Scientist: The target is 5'-methylthioadenosine/S-adenosylhomocysteine nucleosidase from Bullifex, with this sequence: MKVLVVSSDSAENALFTEDIFVRVVSGVGKENALAHTILNCTEDVDLILNVGTCGAKKGCADIFDVVGVKRVINRDADLTQFHLPQYTTLDSKRGTMGPIDISDEGLTIASSDSFASTGIEESELYDMEAYGVALAARCLKKDLIIIKGVSDIIGESLKIKDYRKLLKELAVKIHERALSEVLRRSKS

The starting minibinder has 65 residues: GHAVLVELEGDPDADLPDEVVVHFSGEVMRLYEEAEAAASPDATEDEIDRRASRLVREELRRLAQ

Predicted starting complex, target first:
């Protein structure tokens, strides 16, 4: 089994040193995530794994939680002036590209290329890459798992020393949870 | 990843605010390692935190250019 593990920066996936993993550092944002996932996904990749940090809406998850994602929203998509649903664009095949479902269990994440200090009703989690990876996986017809670690409550600040300690601890927790999910998938 | 609002350690000579948005968690880790490597064996955690904050401010200025 060959797993492409994608994160926006190296700290988020540095621990994925097991032989099944090919690590990709995409850079920030949905466009970078999409481009680098597609460019690095060889035909023999069985699974795409997106890992990294996320913000949480207050009351929906706690700092240090590591969670699976069931649905991914493009927060930047707004063609409601043209009577499309919120978070939905047109695709190249005369259809629409809206939220993407990837699992029966987990939370909903909204991806934006902007700093998210406020939430939306439709999601608990906020990041900057997940929709780009999900769209890439859909285009490539590859299975996808998304595992995110909560680094902050959106709109609230952290002291730099607390942020540094949090990042180190989250990287370990993310690796443990994601490896467990991948190994469970490979045994089925 | 997520962009995070982070409070830097204060510096009376800094021209940037103490509260900044960062989205380079790998760079924060690297800049902390740099601050630790440059510190004397007797450096306190506060001294290391202040040095790391200074390195983050420098990086933000570099990126804004």
């Amino acid at each position: 089994m060959k797993v492409l593990v994608v994160s926006s920066d190296s700290a988020e996936n540095a621990l994925f040193t097991e032989d099944i993993f090919v690590r990709v550092v995409s850079g920030v944002g949905k466009e970078n995530a999409l481009a680098h996932t597609i460019l690095n996904c060889t035909e023999d990749v069985d699974l795409i794994l997106n890992v990294g940090t996320c913000g949480a809406k207050k009351g929906c998850a706690d700092i240090f939680d590591v969670v699976g994602v069931k649905r991914v929203i493009n927060r930047d998509a707004d063609l409601t002036q043209f009577h499309l649903p919120q978070y939905t664009t047109l695709d190249s095949k005369r259809g629409t590209m809206g939220p993407i479902d990837i699992s029966d269990e987990g939370l909903t994440i909204a991806s934006s290329d902007s700093f998210a200090s406020t939430g939306i009703e439709e999601s608990e989690l906020y990041d900057m890459e997940a929709y780009g990876v999900a769209l890439a996986a859909r285009c490539l017809k590859k299975d996808l798992i998304i595992i995110k670690g909560v680094s902050d409550i959106i709109g609230e600040s952290l002291k730099i020393k607390d942020y540094r300690k949090l990042l180190k601890e989250l990287a370990v927790k993310i690796h443990e949870r994601a490896l467990s999910e991948v190994l469970r998938r490979s045994k089925s | 990843g997520h962009a995070v609002l982070v409070e830097l350690e204060g510096d009376p000579d800094a021209d940037l605010p103490d509260e900044v948005v960062v989205h380079f968690s790998g760079e924060v880790m690297r800049l902390y390692e740099e601050a630790e490597a440059a510190a004397s064996p007797d450096a306190t955690e506060d001294e290391i935190d202040r040095r790391a904050s200074r390195l983050v401010r420098e990086e933000l200025r570099r990126l804004a250019q």

Where does it sit?

Colleague: Its N-terminus reaches the target's Thr53 and Asp152, its first strand pairs with the target loop around Leu158, and its first helix lies against the target's Ile160, Tyr163 and Leu167. Every structure and binding outcome here is computed, and none is measured.

Scientist: What does the first round, A3R/V56E, do?

Colleague: Predicted affinity falls, so the starting design remains the incumbent. Binder Ala3 rests against target Phe115, and binder Val56 grazes target Ile160. Charges may suit these hydrophobic neighbours poorly, but the variant has no reliable pose to inspect.

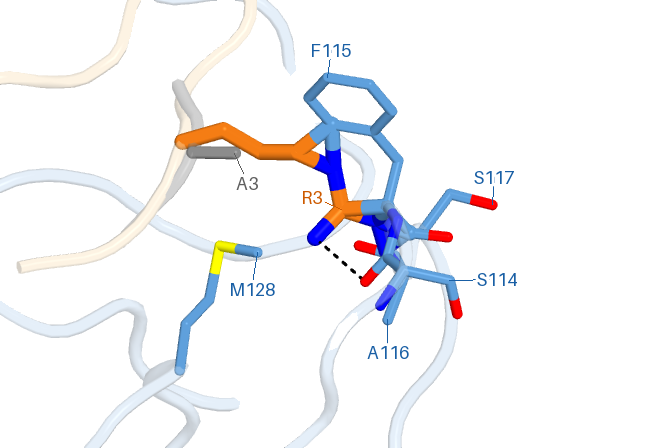
A3R near target Phe115 and Met128, with the old side chain gray, the new one orange and target residues blue. In every panel, a dashed line is a polar contact in that particular model; only those that persist from model to model count as bonds in the text.

Scientist: What about F24S/Y32P?

Colleague: That pair is predicted to be harmful. Binder Phe24 skims target Asp9, while binder Tyr32 lies against target Ile160 and Arg164. With both rings gone, placement becomes uncertain; proline may also disrupt the first helix.

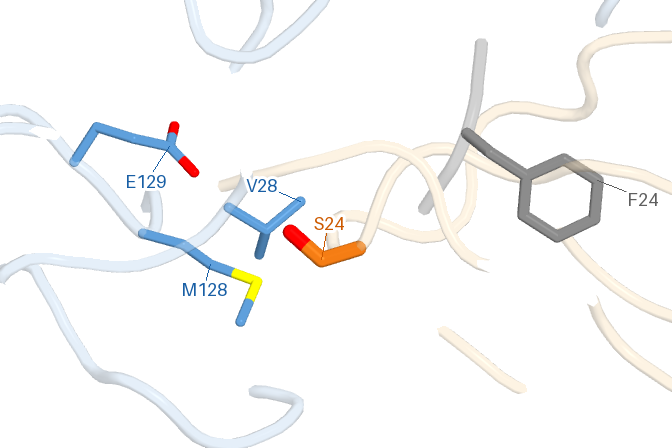
F24S laid onto the earlier pose, near target Val28, Met128 and Glu129.

Scientist: And reversing a charge with E59R?

Colleague: It is predicted to be harmless, with no real gain, so the incumbent stays. Neither side chain at this second-helix position keeps contact with the target.

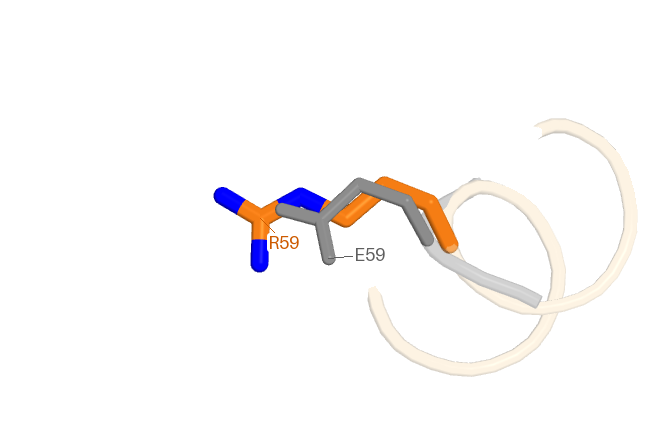
E59R, with no target residue close enough to draw.

Scientist: How does E7M/L8F fare in the first strand?

Colleague: Predicted affinity falls. Binder Glu7 hydrogen-bonds to target Ser157 and pairs its backbone with Leu158 and Ile160, and binder Leu8 also meets that isoleucine. The variant cannot be placed confidently, and neither swap can be singled out.

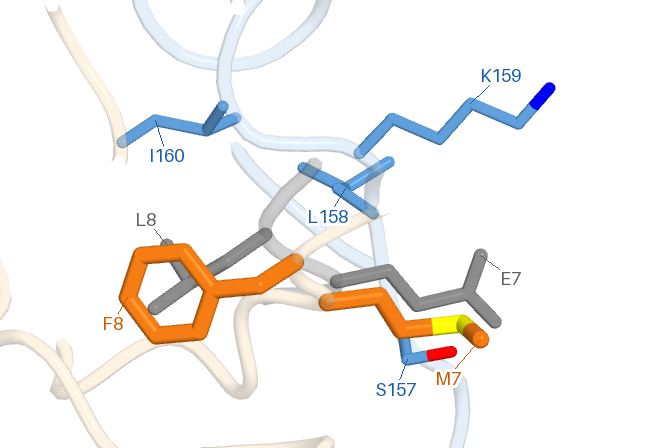
E7M/L8F beside target Ser157, Leu158, Lys159 and Ile160.

Scientist: What happens with V6I?

Colleague: Predicted affinity holds about level, and valine stays. Both side chains sit against target Ile160 and Tyr163, so the extra carbon seems tolerated without adding anything.

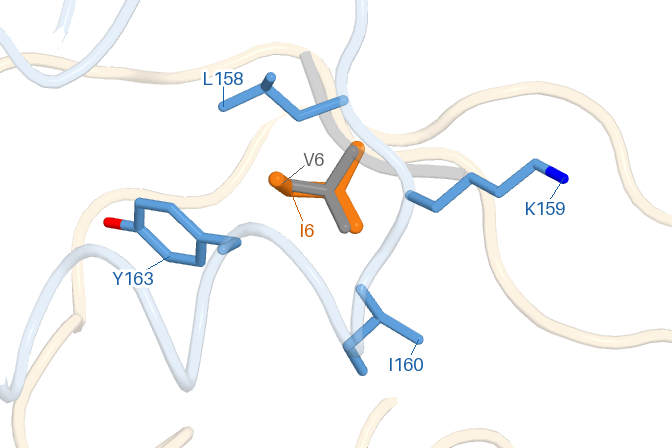
V6I beside target Ile160 and Tyr163.

Scientist: And S25A, in the first helix?

Colleague: Predicted affinity rises sharply, making this the incumbent. Binder Ser25 hydrogen-bonds to target Asp9 and leans on Leu167, whereas alanine only brushes target Thr53 and Leu167. Meanwhile binder His2 gains side-chain hydrogen bonds to target Thr53 and the Gly55 backbone, although binder Leu8 and Glu19 lose contacts. Removing the hydroxyl may let the binder seat better, which could outweigh a lost hydrogen bond.

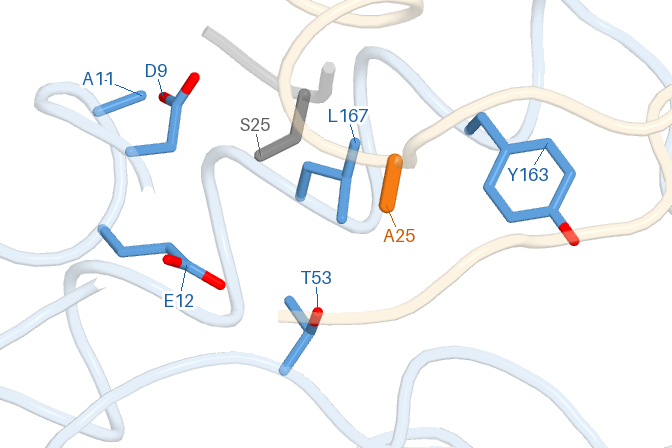
S25A among target Asp9, Thr53, Tyr163 and Leu167.

Scientist: What does M29F do, one turn along?

Colleague: It is predicted to be very harmful. Binder Met29 lies against target Leu167 and Lys168; phenylalanine keeps those partners and adds Ala11 and Arg164. However, binder His2 loses its newly gained contacts. The rigid ring may push the binder back toward its earlier seating.

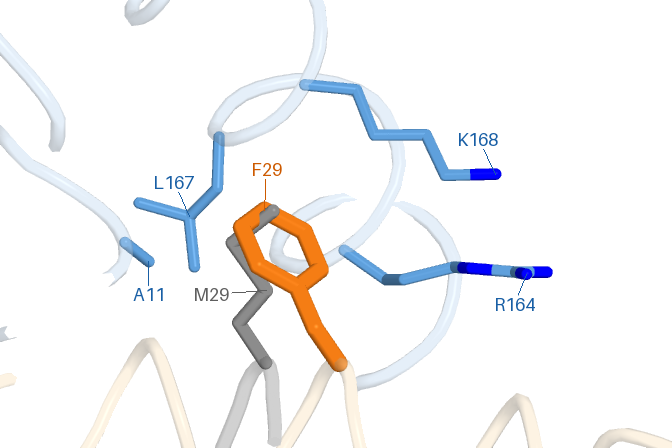
M29F among target Ala11, Arg164, Leu167 and Lys168.

Scientist: How about F24M/A52G?

Colleague: Predicted affinity falls steeply. In the incumbent, Phe24 now covers target Val28 and Met128, and binder Ala52 grazes target Ile160. The variant has no dependable pose. Losing the ring or loosening the second helix with glycine could each contribute.

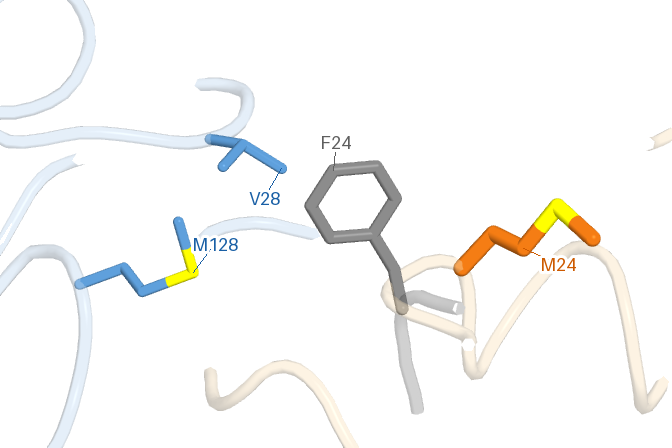
F24M beside target Val28 and Met128.

Scientist: What comes of D18P/H23F?

Colleague: The pair is predicted to be helpful and joins S25A in the incumbent. Neither position touches the target steadily, before or after, though binder Glu33 gains a salt bridge with target Arg164. Proline might stiffen its loop, but direct contacts don't explain the gain.

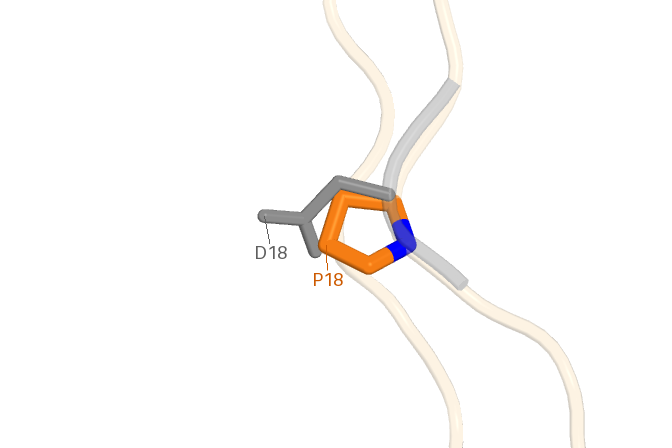
D18P, with no target residue near enough to show.

Scientist: And E9R/Y32F?

Colleague: Here predicted affinity falls. Binder position 9 only skims target Ile160 either way. Phenylalanine at 32 keeps target Ile160 and Arg164 but trades Lys161 for Tyr163, and binder Glu33 loses its salt bridge. The tyrosine hydroxyl may matter, though the charge reversal could too.

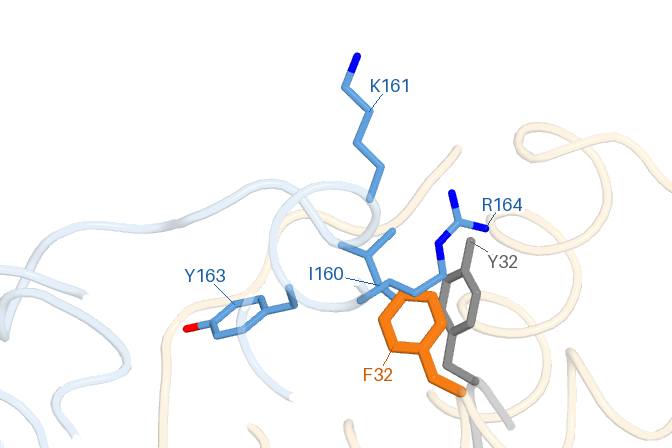
Y32F among target Ile160, Lys161, Tyr163 and Arg164.

Scientist: Where does A3M/L8R lead?

Colleague: To a large fall in predicted affinity. The binder's small Ala3 fits against target Phe115, and its Leu8 lightly touches target Ile160. The variant's placement is unreliable; crowding at 3 or charge at 8 might be responsible.

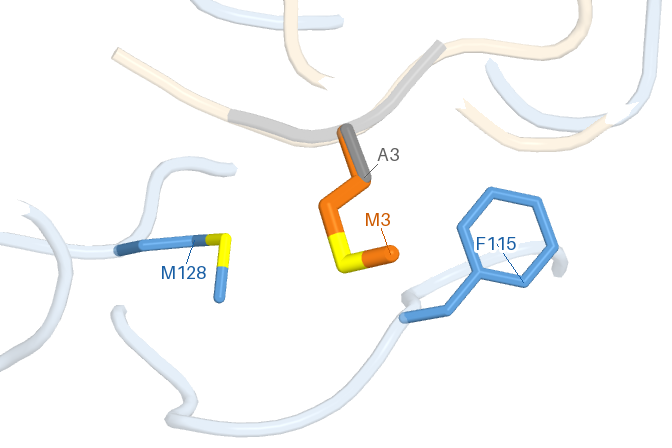
A3M near target Phe115 and Met128.

Scientist: What about V6P alone?

Colleague: That swap is predicted to be severely harmful. Binder Val6 nestles against target Ile160 and Tyr163, while the proline variant finds no convincing pose. Unlike valine and isoleucine, proline lacks a backbone NH and fits strands poorly, so it probably distorts the segment that pairs with the target.

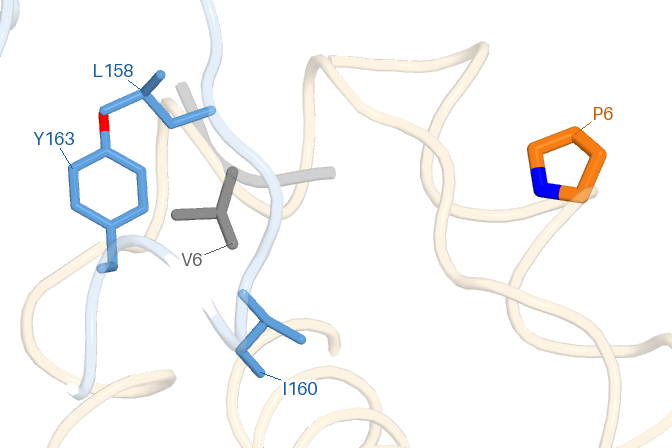
V6P laid onto the earlier pose, beside target Leu158, Ile160 and Tyr163.

Scientist: And the round with L8K/V22P?

Colleague: Predicted affinity falls a long way. Binder Leu8 brushes target Ile160, and binder Val22 now rests on target Phe115. No trustworthy pose emerges afterward. Proline may damage the second strand, although lysine's share is unknown.

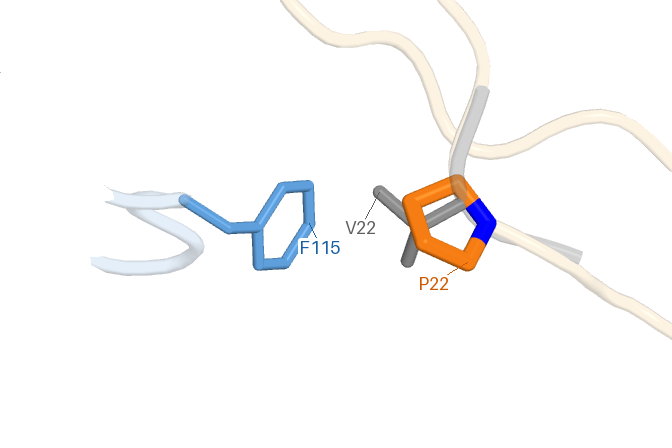
V22P beside target Phe115.

Scientist: How does G1Q/A52M turn out?

Colleague: It is predicted to be strongly harmful. The backbone of binder Gly1 hydrogen-bonds to target Glu12, Thr53, Met128 and Glu129. Glutamine keeps only Thr53 of these, turning to Cys54, Phe115, Ala116 and Asp152, and binder His2 loses contacts. Binder Met52 presses on target Ile160 and Arg164, where alanine hardly reaches Ile160. The new contacts apparently cannot make up for a displaced N-terminus.

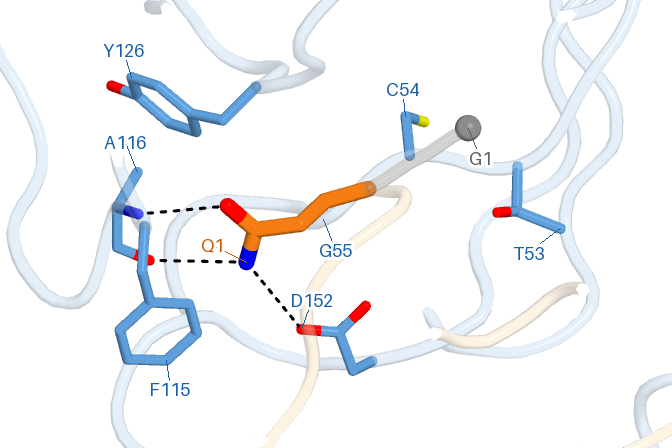
G1Q with the old binder laid onto the new pose, near target Thr53, Cys54, Phe115 and Asp152.

Scientist: What does V6Y/E33A give?

Colleague: A fall in predicted affinity. Binder Tyr6 merely grazes target Leu158 and Ile160, giving up valine's fit against Ile160 and Tyr163, perhaps because the ring is too large. Alanine at 33 also removes the salt bridge to target Arg164, so either swap could be costly.

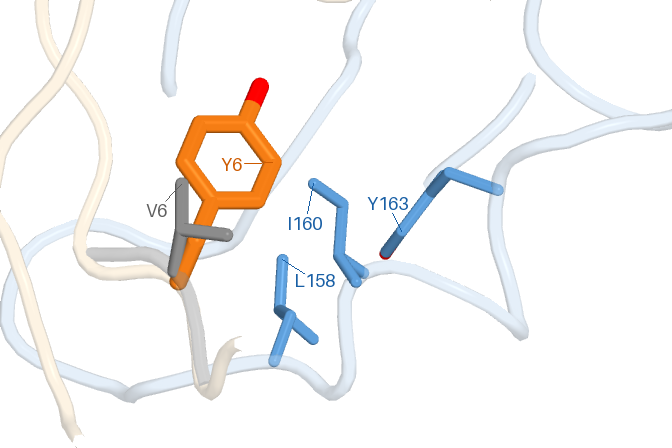
V6Y near target Leu158, Ile160 and Tyr163.

Scientist: And H2V/F24V?

Colleague: Together they are predicted to be harmful. Binder His2 hydrogen-bonds to target Thr53, Ser151, Asp152 and nearby backbone. Valine still touches Thr53 and Cys54, but its side chain cannot form those bonds. At binder position 24, valine retains target Val28 and loses Met128. Both losses plausibly count.

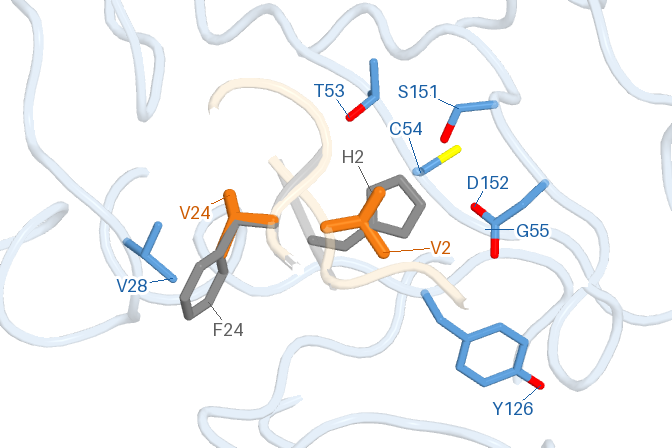
H2V/F24V with target Val28, Thr53, Cys54, Ser151 and Asp152.

Scientist: What about H2N/V28L?

Colleague: Predicted affinity rises greatly, and both swaps enter the incumbent. Binder Asn2 preserves histidine's hydrogen bonds to target Thr53, Ser151 and Asp152. Where binder Val28 scarcely reaches target Ile160 and Tyr163, leucine settles against both and Leu167. Binder Arg30 also gains a salt bridge with target Asp9, while binder Glu7 loses its bond to target Ser157. Fuller hydrophobic packing with the polar anchor preserved is a likely explanation, but neither swap is tested alone.

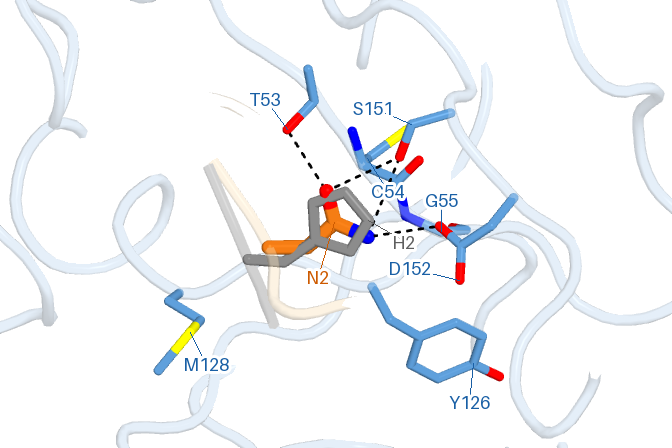
H2N among target Thr53, Cys54, Ser151 and Asp152.

Scientist: Which design is best overall?

Colleague: The one carrying H2N/D18P/H23F/S25A/V28L. Its predicted affinity is far above the start's, and its interface is modelled confidently. Its sequence is: GNAVLVELEGDPDADLPPEVVVFFAGELMRLYEEAEAAASPDATEDEIDRRASRLVREELRRLAQ

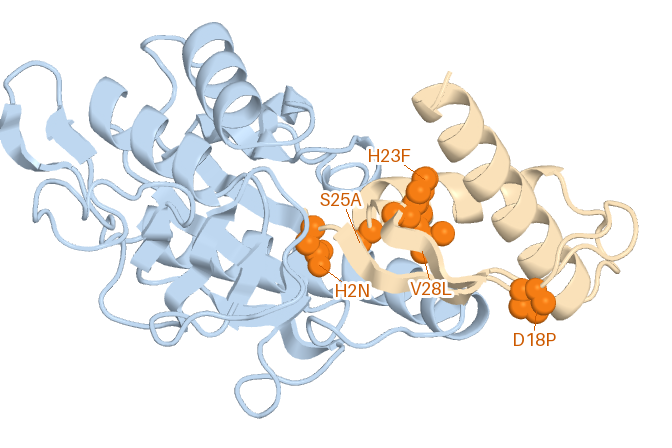
The whole final complex, with the target pale blue, the binder pale orange and side chains that differ from the start as orange spheres.

Scientist: So what does this target want from a binder?

Colleague: The predictions favor a compact, polar N-terminus: glycine at 1, bonding through its backbone, and a side chain such as asparagine at 2 to hydrogen-bond with target Thr53, Ser151 and Asp152. They favor an intact first strand whose positions 5 and 7 pair with the target backbone around Leu158, with valine or isoleucine at 6. Binder Ala3 and Val22 cover target Phe115, and binder Phe24 covers target Val28 and Met128.

In the first helix, the favored set is a small alanine at 25, leucine at 28, flexible methionine at 29 and tyrosine at 32, with the last three facing the target helix that bears Ile160, Tyr163 and Leu167. Around them, binder acids meet target Arg164 and Lys168, and binder Arg30 meets target Asp9.

Scientist: And what should a design avoid?

Colleague: Single swaps argue most clearly against proline at 6, serine at 25 and phenylalanine at 29. Paired swaps suggest, less firmly, avoiding bulk at 1, 3 and 6, a nonpolar residue at 2, loss of the ring at 24, and proline at 22 or 32. The predictions seem to favor added packing only when the N-terminus keeps its hydrogen bonds.